# A nanobody against an HPF/RaiA family protein

An arginine on a helix, beside a set of beta strands, marks this site on the target, an HPF/RaiA family ribosome-associated protein. All structures and outcomes here come from computation, and no affinity has been measured.

Target: MQVIFESRHPQGGALREEALQRVRFVLRRLGAVVPRAKVMFTDINGPRGGVDKHCLLEVKTEKSGVLVISSLASDWRTALDEGLERLVRALTRTLHRQQKPVRGRLVKQDTETL

Starting nanobody: QVKLQQSGGGLVQPGGSLRLSCAASESIVGVIGIGWYRQAPGNQRELVATIFSDGYLKYADSVKGRFTISRDNAKNTVYLQMNNLEPGDTAVYYCNLIVTRRGGRIKNYWGQGTQVTVSS

This is the structural model for those sequences.
Amino acid sequence: MQVIFESRHPQGGALREEALQRVRFVLRRLGAVVPRAKVMFTDINGPRGGVDKHCLLEVKTEKSGVLVISSLASDWRTALDEGLERLVRALTRTLHRQQKPVRGRLVKQDTETL
Amino acid sequence: QVKLQQSGGGLVQPGGSLRLSCAASESIVGVIGIGWYRQAPGNQRELVATIFSDGYLKYADSVKGRFTISRDNAKNTVYLQMNNLEPGDTAVYYCNLIVTRRGGRIKNYWGQGTQVTVSS
């Protein structure tokens, strides 16, 4: 899985390696269906804002198009983790919908732990 | 240029309710978040509530359980229902729209601000 990181803020950019490692770890089981992920850190309220660190997660899936998750927190690490949690839930729902299951609906309960 | 028109503020007693509205001048492609910030005199602007494009809702801890954010996509409008208002809720409230552009650029649009005053 290719992971691209961008930040328009120098302090967000300092988190590049940590963010890349975190994304690769969280999405490690989804690499077959997500060949590429993009992470973007932005500060939407300027230097004085409270909950104003924005994380955009964009993934291209082979069969379901582009999925975009946006999150806000007081720091980029928290914004990233909240965004990744939501992204995994959305991807799991998409994969479940694409399956032609014999036991489909029962398998769906396993996604709540991710 | 996108315009955000706010309405619905005013003066209310503690325990009272208000509903804020924010209407976009047109339908906007690439919206990933829309919500409300507030700023009291001498303080920084803080997040109150946001709806993200995936349907996820985020509230500040101080308003959780009292405020409800909602939207009407057909009217390009977002609402903030504020119940059990407290003097600490006194602030100028700003509507905010977060949009992605080609190349992944993020643009923010802000409404003009609406005063909310909670006073006995």

Numbering runs sequentially along each chain, with no antibody scheme. Every substitution is in the nanobody, and each mutant is built on the running best and compared with it.

## CDR2 and its neighboring loops

Q: What does Y56->H do in CDR2, where tyrosine packs against target R86?

A: It is predicted to boost binding and becomes the running best. Histidine keeps that contact, while framework L47 gains one with target L72. The smaller ring may let the surfaces settle together.

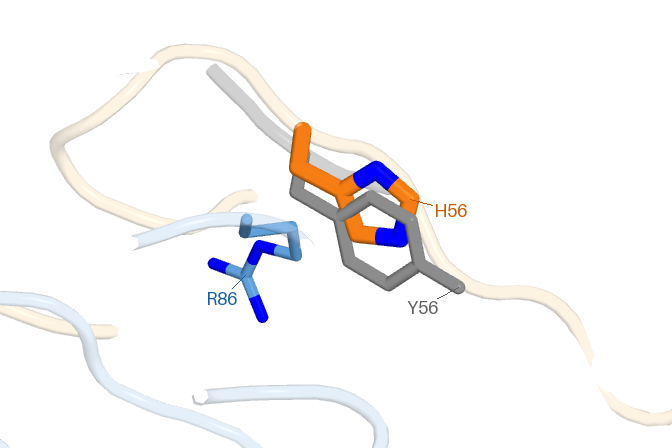
Y56->H beside target R86, with the old side chain gray, the new one orange and target residues blue. Throughout, dashed lines are the polar contacts of just the one model drawn; the text follows the consensus of the predictions, so the two can differ.

Q: How does I34->A/T100->G fare? In CDR1, I34 has no steady target contact, and in CDR3, T100 grazes target L56.

A: The predicted effect is negative. Neither new residue holds a contact, and framework Y37 and L47 lose theirs with target D52. Removing side-chain bulk may loosen the loops' support.

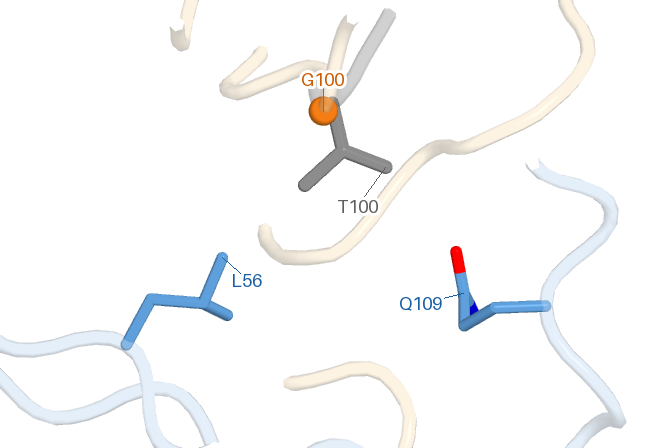
T100->G near target L56 and Q109.

Q: What about S53->F/H56->Y in CDR2, where serine brushes target V68 and histidine lies against target R86?

A: This mutant is predicted to diminish binding sharply. F53 reaches target Q109, and Y56 still meets R86. Undoing the earlier substitution probably contributes, and phenylalanine may crowd the loop.

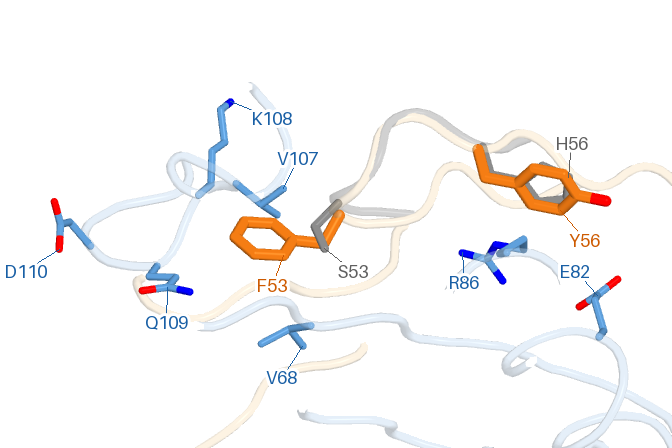
S53->F/H56->Y with target V68, R86 and Q109.

Q: What follows from F52->T/I106->W? The nanobody's F52 covers target S70, S71, L72 and R86, while its I106 rests on target M40 and T42.

A: The predicted effect is strongly negative, and no reliable binding arrangement emerges. Losing a broad ring, adding bulk in CDR3, or both could be responsible.

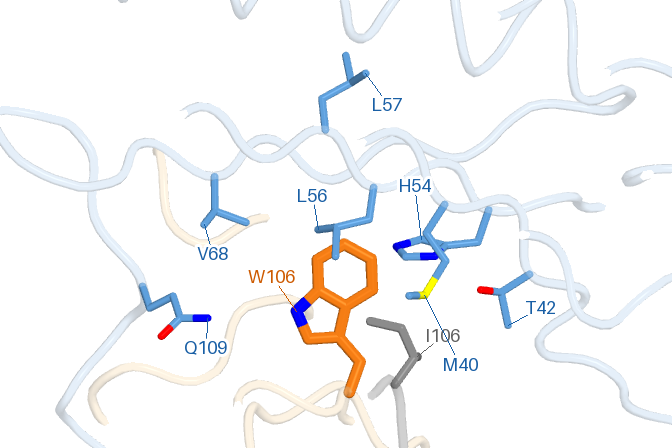
I106->W laid onto the earlier design's pose, near target M40, T42 and H54.

Q: And F52->Y, which adds a hydroxyl to that same ring over target S70, S71, L72 and R86?

A: It is predicted to diminish binding. Tyrosine keeps the packing and adds a hydrogen bond to the L72 backbone, so the contacts alone do not explain the loss. Burying a hydroxyl may cost more than the bond repays.

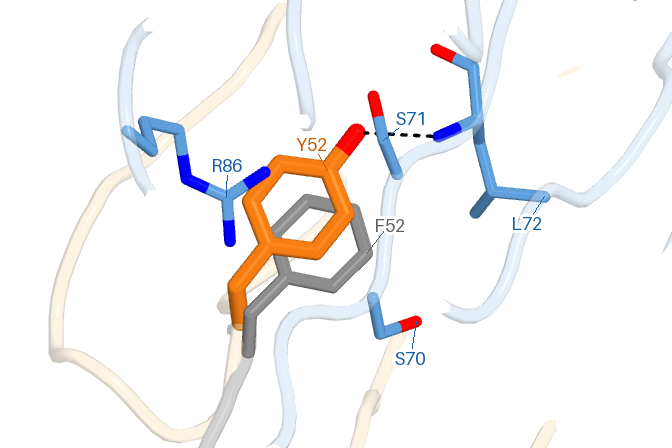
F52->Y against target S70, S71, L72 and R86.

Q: What does E26->G/G30->V do at CDR1 positions without steady target contacts?

A: The predicted effect is negative. V30 skims target D110 and E112, the nanobody's I32 moves from target S70 to L56, and framework contacts with target D52 disappear. Either substitution may reshape CDR1.

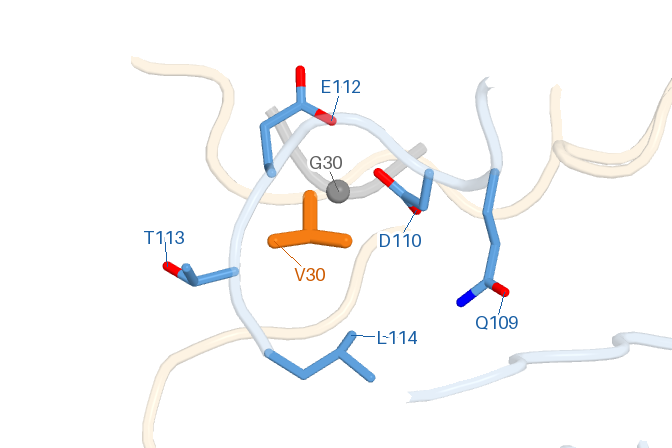
G30->V near target D110 and E112.

Q: How does K58->R fare in CDR2? Lysine hydrogen-bonds to the backbone of target L72 and forms a salt bridge with target E82.

A: Arginine is predicted to diminish binding greatly. The backbone bond survives, but the salt bridge goes, as does the packing of nanobody F52 on target R86. Positive charge alone seems insufficient, perhaps because lysine's compact tip fits between both partners.

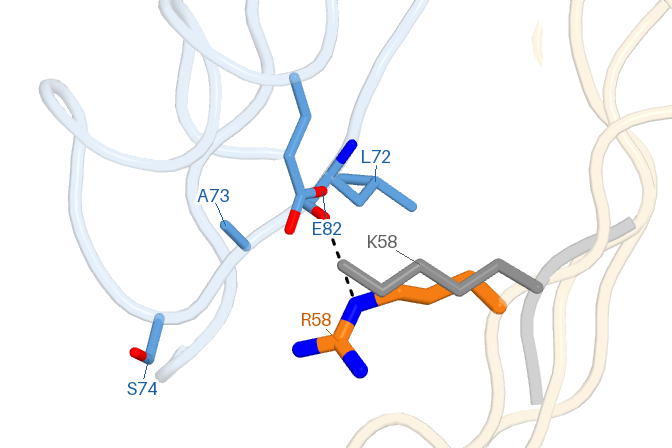
K58->R near target L72 and E82.

Q: What happens with S53->V, where serine lightly touches target V68?

A: The predicted effect is neutral, and serine stays. Valine packs against V68, but nanobody L47 and F52 lose contact with target L72 and R86, respectively. The gains and losses may cancel.

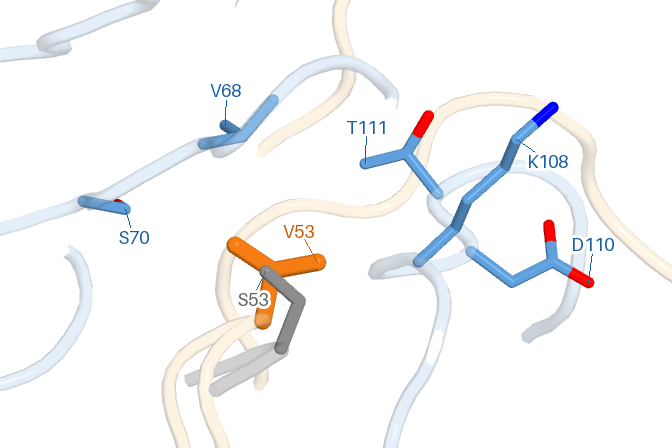
S53->V beside target V68 and S70.

## The loops along the target's strands

Q: What comes of I32->N/I106->L? In CDR1, I32 lies against target S70, and in CDR3, I106 contacts target M40 and T42.

A: The pair is predicted to boost binding and becomes the running best. N32 hydrogen-bonds to S70, while L106 packs on target T42 and H54. An amide plausibly suits serine's hydroxyl, and leucine may fit the strands better, but their contributions cannot be separated.

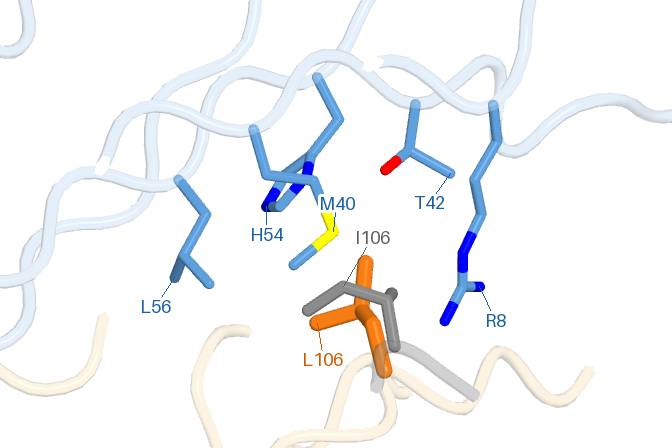
I106->L among target M40, T42 and H54.

Q: How about F52->Q/L106->Y, replacing the ring over target S70, S71, L72 and R86 and the leucine on target T42 and H54?

A: The predicted effect is heavily negative, with no dependable placement of the nanobody. As before, losing the ring at 52 coincides with adding one at 106, so either could be the cause.

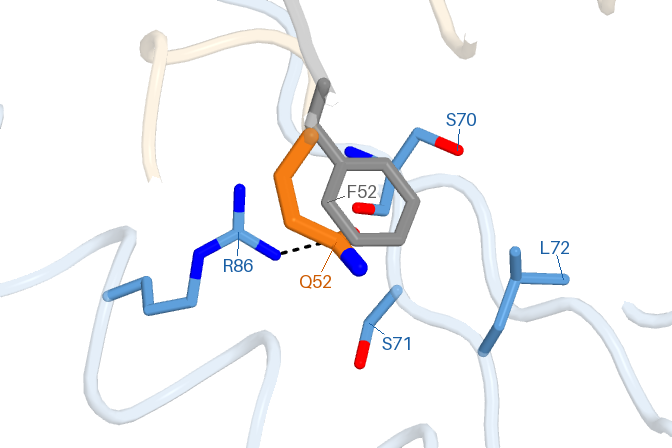
F52->Q with target S70, S71, L72 and R86.

Q: What does R105->E do in CDR3, where arginine grazes target R8?

A: Predicted binding is essentially unchanged, and arginine stays. Glutamate could attract R8 but makes no lasting contact, suggesting that charge matters little at this edge.

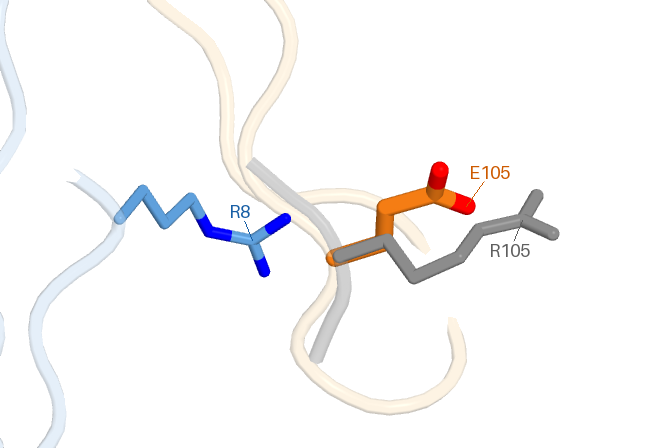
R105->E near target R8.

Q: And N32->T/K58->R? Asparagine hydrogen-bonds to target S70, while lysine links the target's L72 backbone and E82.

A: A large negative effect is predicted. T32 only brushes target H54, L56 and S70, and R58 again lacks the salt bridge. Since K58->R is so costly alone, threonine's share is uncertain.

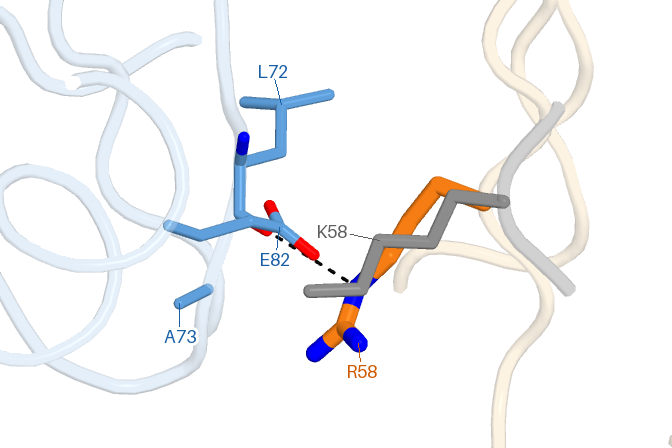
K58->R beside target L72, A73 and E82.

Q: What about S53->G/N96->V, where CDR2's serine skims target V68 and CDR3's asparagine skims target I44?

A: The predicted effect is positive, making this the running best. Neither new residue holds a target contact, but the nanobody shifts: Y37 packs on target V51 and hydrogen-bonds to target D52, and R45 meets target P47. The benefit is probably indirect, through loop flexibility or packing within the nanobody.

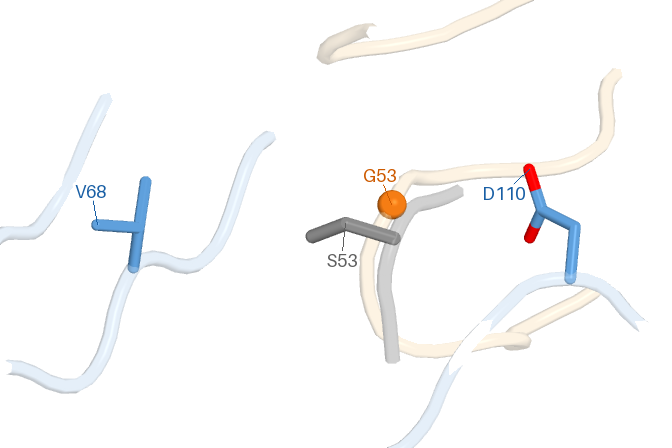
S53->G near target V68 and D110.

Q: How does G55->N/N108->K fare? In CDR2, G55 has no steady contact, while CDR3's N108 packs on target I44 and hydrogen-bonds to the target's N45 backbone.

A: It is predicted to diminish binding severely. N55 holds no contact, K108 bonds to the I44 backbone instead, and the nanobody moves, losing packing on target V51, D52 and L72. Lysine may be too long here, or the CDR2 turn may need glycine.

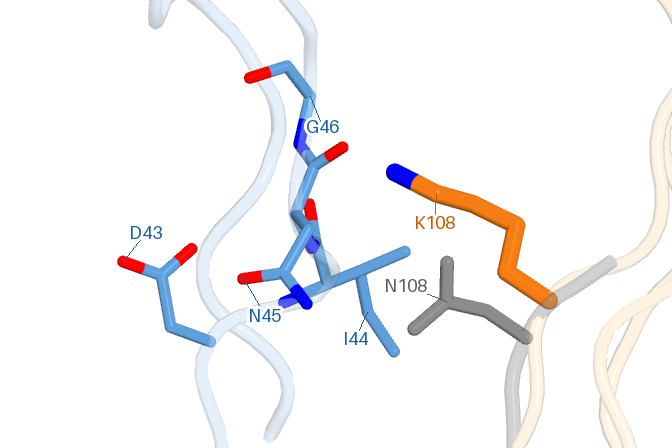
N108->K beside target I44 and N45.

Q: What follows from D54->W/L106->N? Aspartate in CDR2 touches target I69 and forms a salt bridge with target R86, while leucine rests on target H54.

A: The predicted effect is very negative, and the complex has no trustworthy arrangement. Tryptophan cannot replace the charge pairing and asparagine offers less nonpolar surface, so both may contribute.

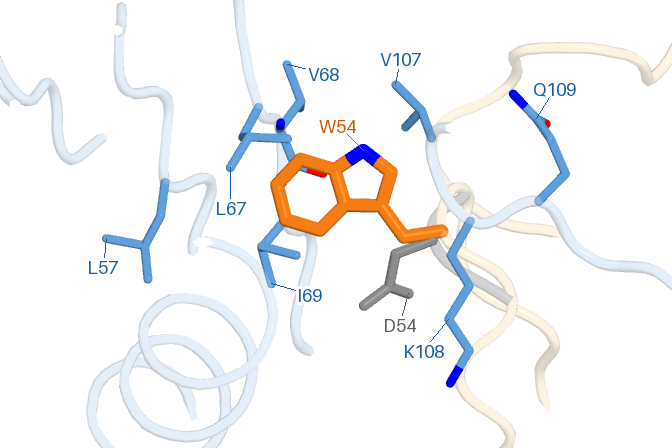
D54->W laid onto the earlier design's pose, near target V68 and I69.

Q: What does G30->Q do at a CDR1 position with no steady target contact?

A: Little change in binding is predicted, and glycine stays. Glutamine finds no lasting partner either, and probably faces solvent.

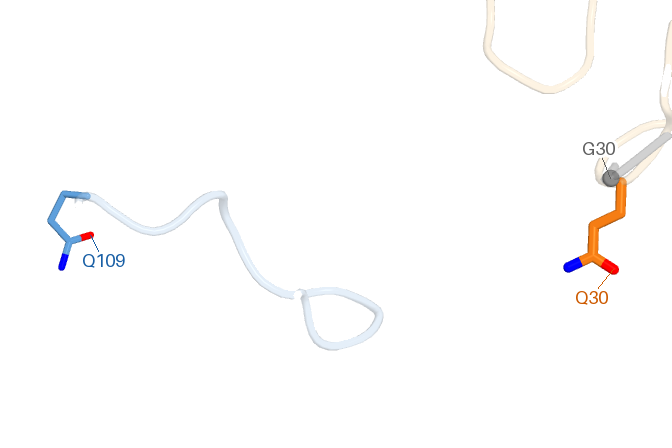
G30->Q near target Q109.

Q: And G53->F/K58->N? Glycine has no steady contact, while lysine engages target L72 and E82.

A: This mutant is predicted to diminish binding markedly. F53 packs on target V107, N58 loses the hydrogen bond and salt bridge, and the nanobody shifts. Losing lysine is a likely cause, though phenylalanine may add to it.

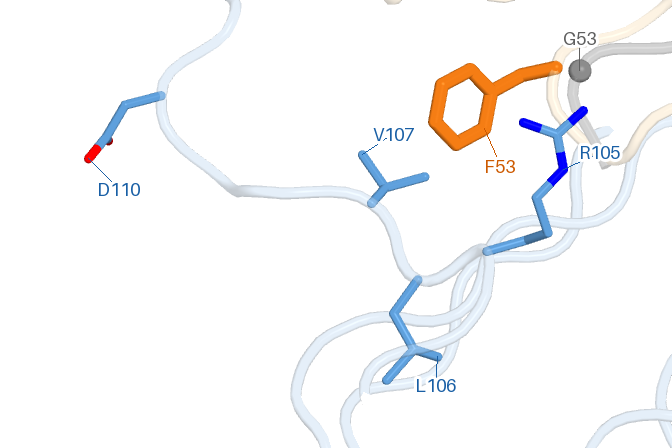
G53->F near target R105, L106, V107 and D110.

## The whole interface

The best design carries I32->N/S53->G/Y56->H/N96->V/I106->L. It has a confidently modelled interface and is predicted to bind far better than the start.

Final nanobody: QVKLQQSGGGLVQPGGSLRLSCAASESIVGVNGIGWYRQAPGNQRELVATIFGDGHLKYADSVKGRFTISRDNAKNTVYLQMNNLEPGDTAVYYCVLIVTRRGGRLKNYWGQGTQVTVSS

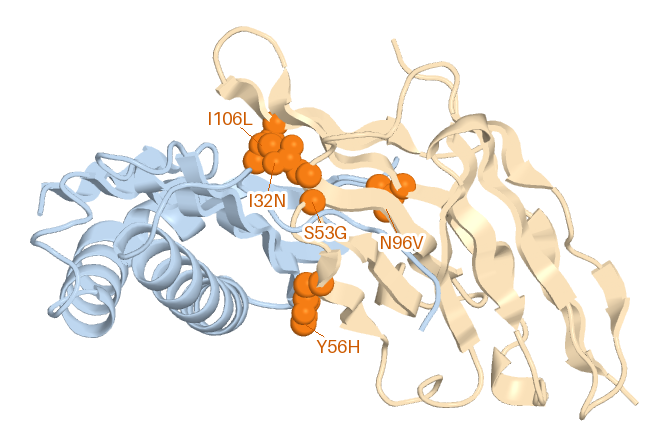
The final complex, with the target pale blue, the nanobody pale orange and side chains that differ from the start as orange spheres.

Q: What does this target want from a binder?

A: The predictions favor a CDR2 with phenylalanine at 52 over target S70 through L72, lysine at 58 between target L72 and E82, and histidine at 56 against target R86. Aspartate at 54 pairs with R86 too, though its role is never isolated.

They also favor, as pairs, a hydrogen-bonding N32 with a nonpolar L106, and G53 with V96. Across the target's I44 to D52 stretch, the modelled interface uses the nanobody's aromatic Y37 and W110, along with R45, I98 and N108.

The predictions argue against tyrosine at 52 and arginine at 58, conservative as both look. Bulky rings at 53, 54 or 106 appear only in double mutants with much weaker predicted binding, so they are suspect without being individually established as the cause.